Mutating a minibinder against an HPt domain-containing protein

The target is an HPt domain-containing protein from Pseudomonadota.

Target sequence: MPERPTMTSVDGLPDLPGIDTADGLRRMLNKPALYEKILRDFHARLIDAPQVIRTMLAGGDFASAERQAHSAKGLAGTIGALDLQNAAMALEKVLHNGEMPSETVFARFDQELRTVIDGIAVGFDIGPSN

Starting binder sequence: SKEELIEFLKELKENIEELFESADDDNYEEVAEIVLKILEVLAEEFEKSGDEEAAEIFEDLIEFFEGVFKNNKNIGDALEKLLKKFDEYIAKLA

Computed backbone of the complex, before any changes:
């Protein structure tokens, strides 16, 4: 019901769907302000990744699409987004072989990324670019 | 204080080691990019707080790691050099 809690959490971090925040925060020296900046950077880097990959695949550029999936895999691991990391790895493997990903493989990546990106945007009040 | 900065550098060194140890063999480059971002954020935070000594240390660490990362094809060697650079600063402050 209320989106604005009456009591702010003492840890200063919002709920972040798709992210193990205890794991990610530990990697960021248990500093919530630092972790927020890393998460905002993640959001900025990856918000358009599914569209970017689709465009690369439409142009036959499997190598660049693979690099995008590879980057998403590594960055997801550093912030504690394990499910996204696994989805990105599955996508990367298909693209490494020069194959078009199945609808299921791509959709899983898109879904896991959207969960993480939307969670960061809601949690840190990042508006849409339009 | 210098003692607080020494402990912070030791803690950061350990966390960087953990980031690289938890990485798959094929994602070290992405972990290195996150480490550089962490160092950049910390340098900016110390500069804004007026701690020029800490800010200079982190700026030097950024330049050092970028240089080592460019010049080394082996990420493990680059990490080892970065960690030794941390130890140099910790020793200078002690």
């Amino acid at each position: 019901m209320p989106e604005r809690p009456t009591m702010t959490s003492v840890d200063g971090l919002p709920d972040l769907p798709g992210i193990d925040t205890a794991d990610g925060l530990r990697r960021m020296l248990n500093k919530p302000a630092l972790y927020e900046k890393i998460l905002r950077d993640f959001h900025a880097r990856l918000i358009d990744a599914p569209q970017v990959i689709r465009t690369m695949l439409a142009g036959g550029d499997f190598a660049s699409a693979e690099r995008q999936a590879h980057s998403a895999k590594g960055l997801a691991g550093t912030i504690g987004a394990l499910d996204l990391q696994n989805a990105a790895m599955a996508l990367e493997k298909v693209l490494h072989n020069g194959e078009m990903p199945s609808e299921t493989v791509f959709a899983r990546f898109d879904q896991e990324l959207r969960t993480v990106i939307d969670g960061i945007a809601v949690g840190f009040d990042i508006g849409p670019s339009n | 204080s210098k003692e607080e900065l020494i402990e912070f550098l030791k803690e950061l060194k350990e966390n960087i080691e953990e980031l690289f140890e938890s990485a798959d063999d094929d994602n070290y480059e992405e972990v290195a990019e996150i480490v550089l971002k962490i160092l950049e954020v910390l340098a900016e935070e110390f500069e804004k707080s007026g701690d020029e000594e800490a800010a200079e240390i982190f700026e030097d660490l950024i330049e050092f790691f970028e240089g080592v990362f460019k010049n080394n094809k082996n990420i493990g060697d680059a990490l080892e050099k970065l960690l030794k650079k941390f130890d140099e600063y910790i020793a200078k402050l002690a």

Nothing was measured in a lab: every structure and effect described here is a computer prediction.

1. D26R+K37I lowered the predicted affinity. In the starting binder, loop residue D26 lay against the target's H70 and made a backbone hydrogen bond to it. Binder K37, on helix 2, rested on target I38 and formed a salt bridge with D41, which isoleucine cannot do. The variant could not be placed reliably, and either mutation could have been responsible. The starting binder remained the running best.

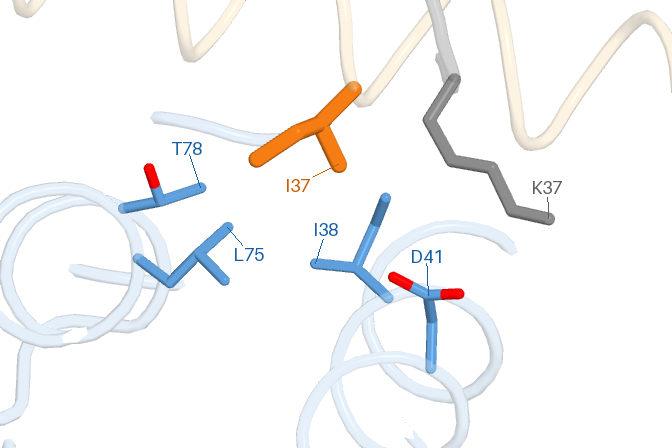
K37I is shown near target I38, D41, L75 and T78, with the old side chain gray, the new one orange and target residues blue. The close-ups each come from a single predicted structure, whose polar contacts are dashed; some don't hold up in repeat predictions, and the text doesn't count them.

2. A23E had a positive predicted effect. The binder's loop alanine had made no lasting contact, whereas the longer glutamate just reached target G77, T78 and Q85. Next door, binder S22 gained a hydrogen bond to target R27, so the benefit may have come partly from how the neighbouring residues settled. This design became the running best.

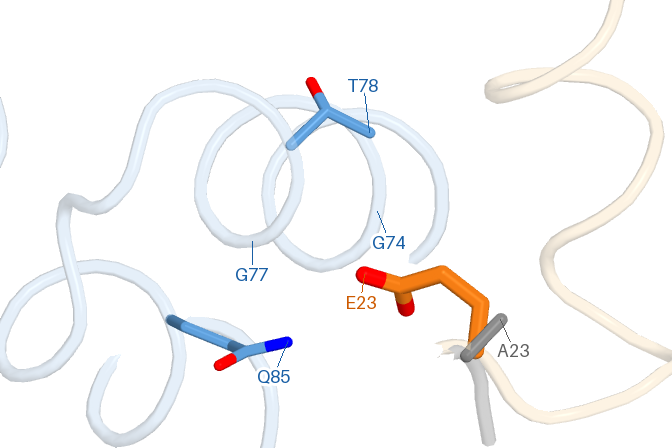
A23E is shown with target G74, G77, T78 and Q85.

3. With F8M+E11A, the modelled interaction got weaker. On binder helix 1, F8 had packed against target L29 and K31, both loop residues, but methionine only grazed them. Position 11 brushed L29 both before and after. Losing the broad aromatic ring is the likelier cause, although the mutations were not tested separately.

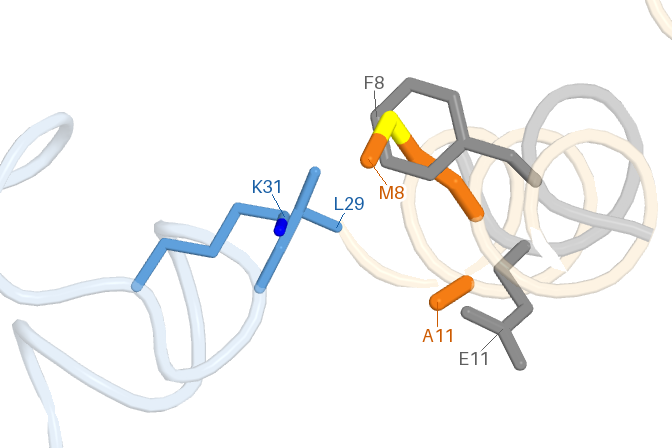
F8M+E11A is shown with target L29 and K31.

4. Predicted affinity was much lower for L19N. This helix 1 leucine had leaned on target R27, and without it no dependable binding position emerged. Arginine has a stretch of hydrocarbon beneath its charged tip, which probably suits a nonpolar partner better than a polar amide.

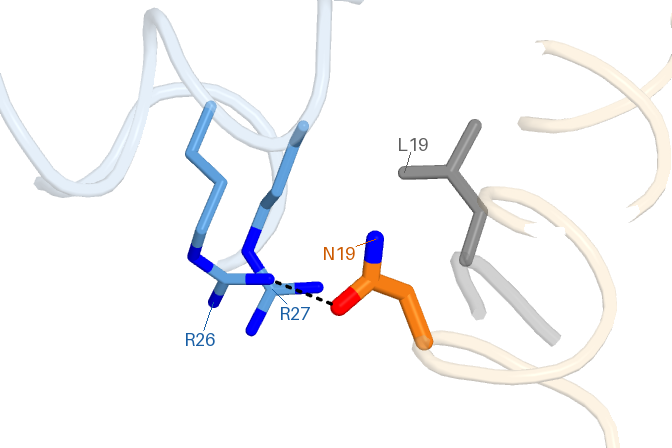
L19N is shown with target R26 and R27.

5. The predicted effect of E33A was negative. In the running best, E33 on helix 2 formed a salt bridge with target R45. Alanine, short and uncharged, hardly reached that arginine. As this was a lone mutation, it gave fairly direct evidence that the charge pair helped.

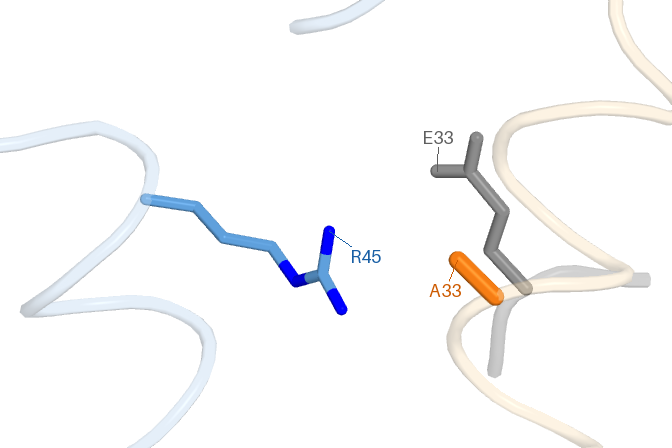
E33A is shown with target R45.

6. N27S+K37N made the modelled interaction much weaker. Binder N27 had sat against target G74, and binder K37 against target I38 and D41. Both replacements were shorter, and asparagine also lacked the positive charge that complements D41. The complex was too uncertain to show new contacts, so the loss could not be assigned to either site.

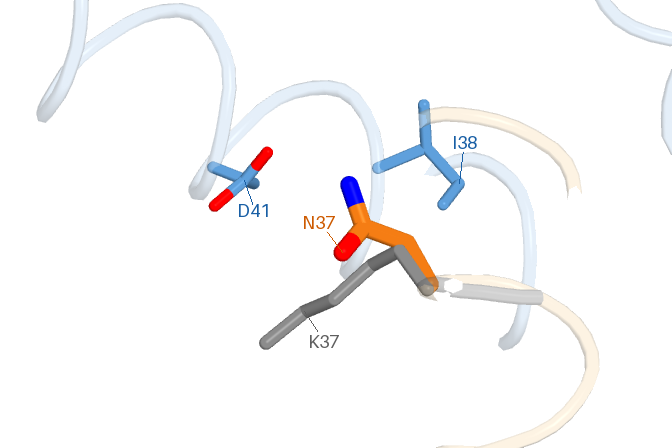
K37N is shown with target I38 and D41, with the variant laid onto the earlier design's pose.

7. For E23D+E30D, predicted affinity was lower. Each mutation kept the charge but removed one carbon. Binder D23 lost its light touch on the target. On helix 2, E30 had packed across target S71, G74 and L75, whereas D30 only hydrogen-bonded to S71. The binder also lost the bond from S22 to target R27 and the contacts of D26 with target H70, suggesting that shortening these side chains shifted the surrounding region.

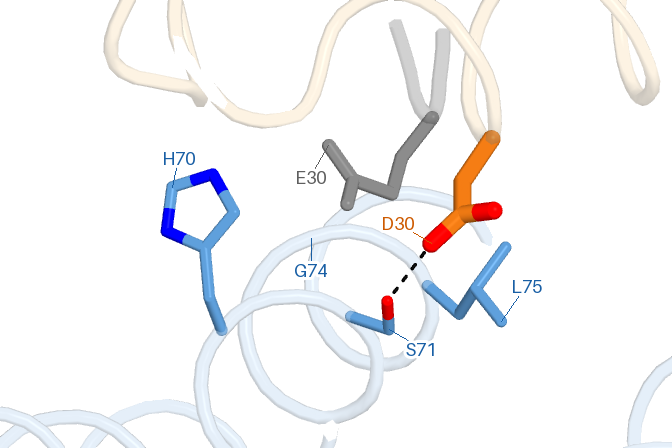
E30D is shown with target H70, S71, G74 and L75.

8. D26R alone had a strongly negative predicted effect. Binder D26 had held target H70 through packing and a backbone hydrogen bond, while lying near the like-charged E92. Arginine might have paired with E92, yet the variant found no convincing placement. Its bulk, or repulsion from nearby target K73, may have outweighed any gain. This mutation could therefore have accounted for the loss in design 1.

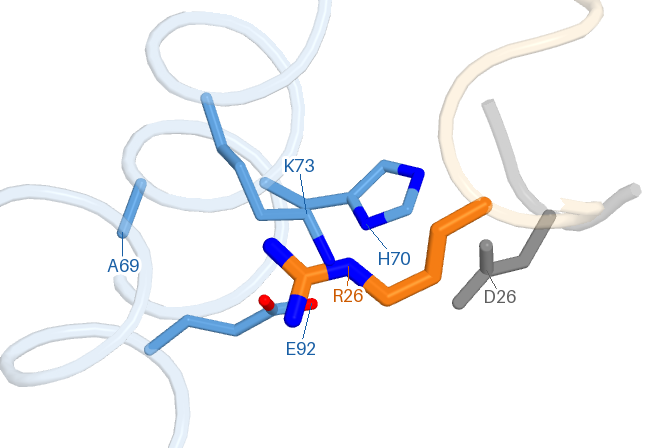
D26R is shown with target A69, H70, K73 and E92, with the variant laid onto the earlier design's pose.

9. The modelled interaction became far weaker with S22I+L42V. Binder S22, at the end of helix 1, had hydrogen-bonded to target R27, while L42 on helix 2 only skimmed target L29. The new contacts could not be resolved. Replacing serine's hydroxyl with a branched hydrocarbon is a plausible cause, but the smaller valine may also have disturbed packing.

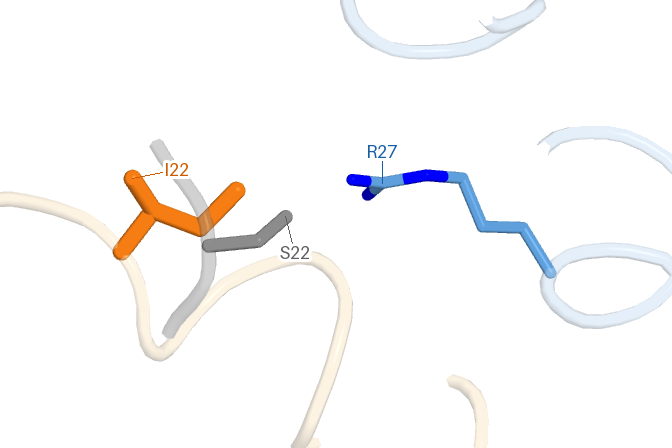
S22I is shown with target R27, with the variant laid onto the earlier design's pose.

10. N27F+E30A sharply reduced the predicted affinity. Binder N27 and E30 had both lain over target G74, with E30 also covering S71 and L75. Glycine lets a partner approach closely, so a phenyl ring may have crowded this spot, while alanine would have left much of it uncovered. With no trustworthy model of the complex, both explanations remained open.

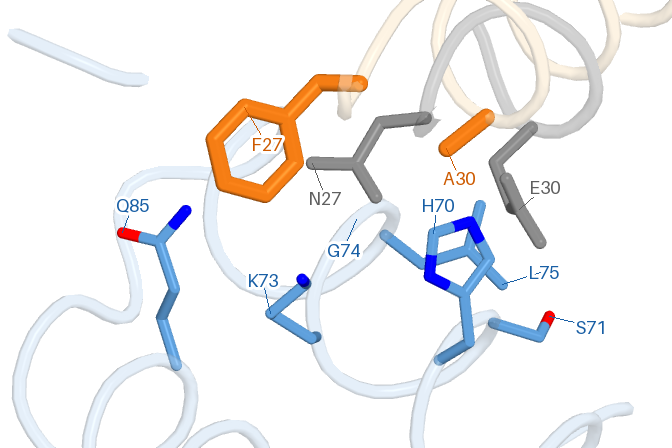
N27F+E30A is shown with target H70, S71, K73, G74, L75 and Q85.

11. E11T+K37H produced a large negative predicted effect. Binder E11 had made only marginal contact with target L29, whereas binder K37 had packed on target I38 and D41. How the variant would sit was unclear. Histidine is shorter than lysine and mostly neutral, making position 37 the stronger suspect, though it was not changed alone.

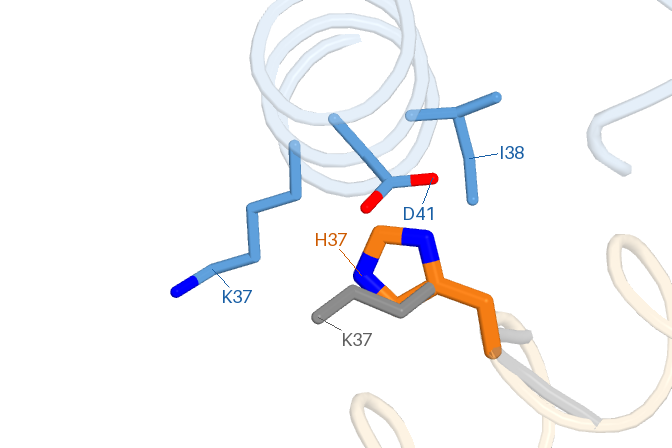
Binder K37H is shown with target K37, I38 and D41, with the variant laid onto the earlier design's pose.

12. Predicted affinity fell a long way with F8V+E11D. Binder V8 kept no steady hold on target L29 and K31, where phenylalanine had packed, and D11 merely brushed L29 as E11 had. The hydrogen bond from binder S22 to target R27 also disappeared. Together with design 3, this suggested that position 8 needs a large side chain, although position 11 changed both times.

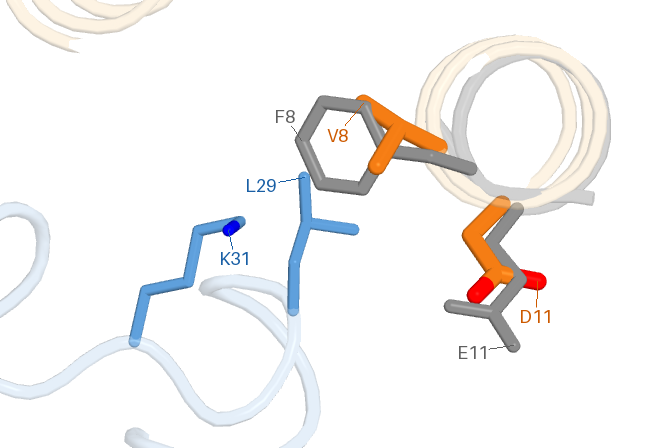
F8V+E11D is shown with target L29 and K31, with the old binder laid onto the new pose.

13. With E23S+K37R, the modelled interaction got much stronger. Binder R37 kept the packing on target I38 and formed a salt bridge with D41, which lysine had not maintained in the running best. Arginine's flat, charged tip is well suited to pairing with a carboxylate. Binder S23 made no regular contact, but D24 gained a salt bridge with target K73, and N27 a hydrogen bond to the backbone of target H70. Binder I38 lost contact with target I38. Either mutation may have contributed, and both were carried forward as the running best.

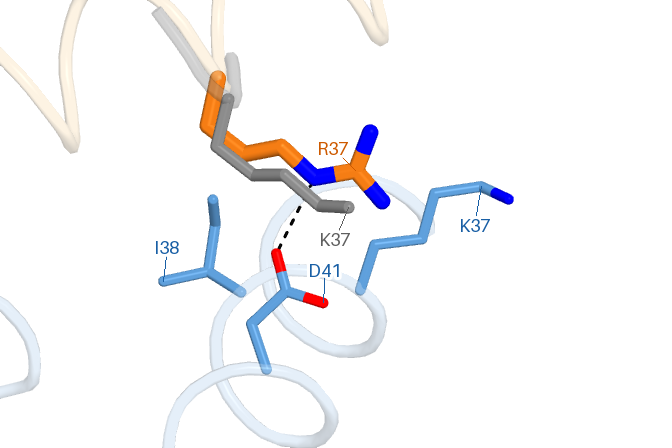
Binder K37R is shown with target K37, I38 and D41.

14. The predicted effect of N15V+R37I was strongly negative. Binder N15, on helix 1, had hydrogen-bonded to the backbone of target R26 and R27 and packed against L29. Binder R37 had supplied the salt bridge to target D41. Nonpolar side chains could make neither polar interaction, which probably explains why no reliable complex was predicted, though their shares of the loss were unknown.

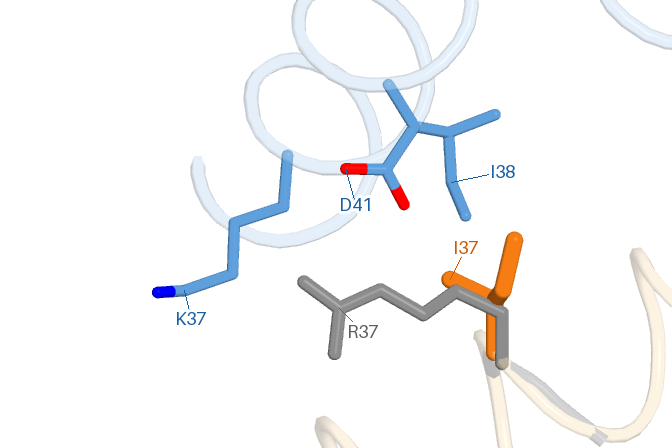
Binder R37I is shown with target K37, I38 and D41, with the variant laid onto the earlier design's pose.

15. N15F+D26E also gave a far lower predicted affinity. Phenylalanine could not reproduce binder N15's side-chain hydrogen bonding to the target backbone. Binder D26, besides holding target H70, now had a salt bridge with K73, and the longer glutamate may have fitted poorly or approached the like-charged E92. The variant's position was uncertain, so neither idea could be checked.

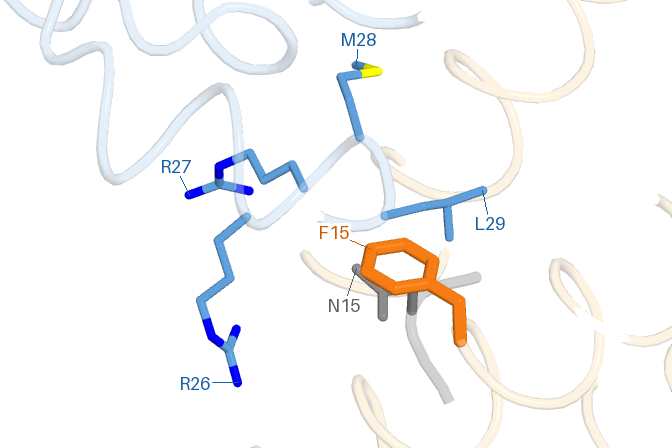
N15F is shown with target R26, R27, M28 and L29.

16. Predicted affinity was higher with D24P+Y28D. In the binder's loop, P24 packed against target K73 in place of the aspartate's salt bridge. Position 28, on helix 2, had no stable target contact before or after. Binder E11 lost its packing on target L29, and binder K48 came near the like-charged target K37. These contacts did not explain the gain, though proline may have stiffened the loop in a useful shape. Both mutations were kept.

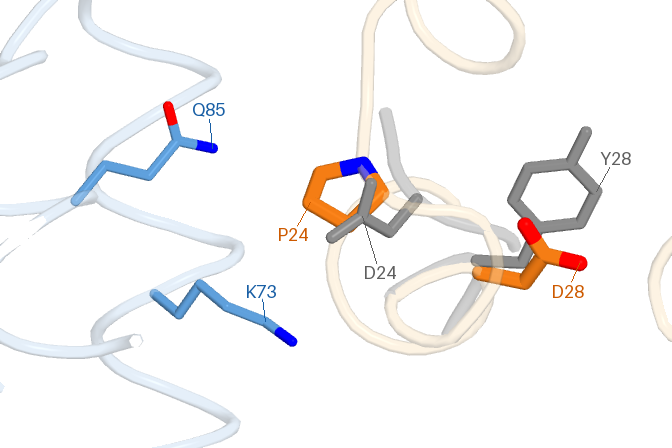
D24P+Y28D is shown with target K73 and Q85.

Design 16 was the best overall. It differed from the start by A23S+D24P+Y28D+K37R, with a confidently modelled interface and a much higher predicted affinity.

Final binder sequence: SKEELIEFLKELKENIEELFESSPDDNDEEVAEIVLRILEVLAEEFEKSGDEEAAEIFEDLIEFFEGVFKNNKNIGDALEKLLKKFDEYIAKLA

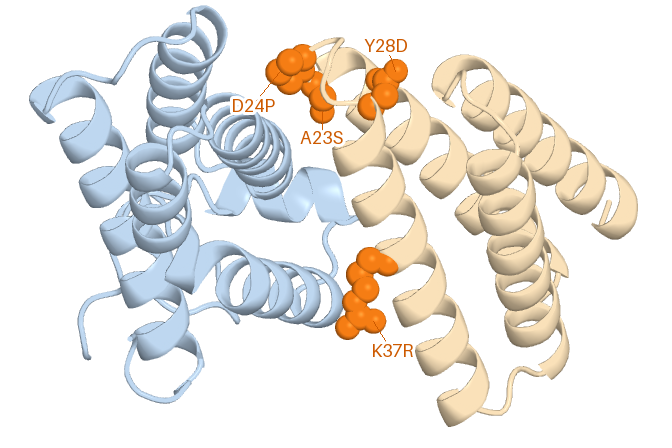
The whole final complex is shown with the target pale blue, the binder pale orange and the side chains that differ from the start as orange spheres.

On binder helix 1, the predictions favored a large aromatic at position 8 against target L29 and K31, and leucine at 19 against target R27. They also favored small hydrogen-bonding side chains, N15 and S22, directed at that arginine. In the binder's loop, they favored D26 and N27 beside target H70, K73 and G74, with S23 and P24 in the best combination.

On helix 2, the predictions favored long charged side chains: E30 across target S71, G74 and L75, E33 paired with target R45, and R37 paired with target D41. Binder L12, I34, I38 and V41 provided nonpolar packing on target L29, L75, T78, M28 and L34, but were never mutated.

The clearest things to avoid, each predicted from a single mutation, were making position 19 polar, removing the acid at 33 and putting arginine at 26. Paired mutations argued less directly against shrinking 8 or 30, placing nonpolar side chains at 15, 22 or 27, and giving up the positive charge at 37.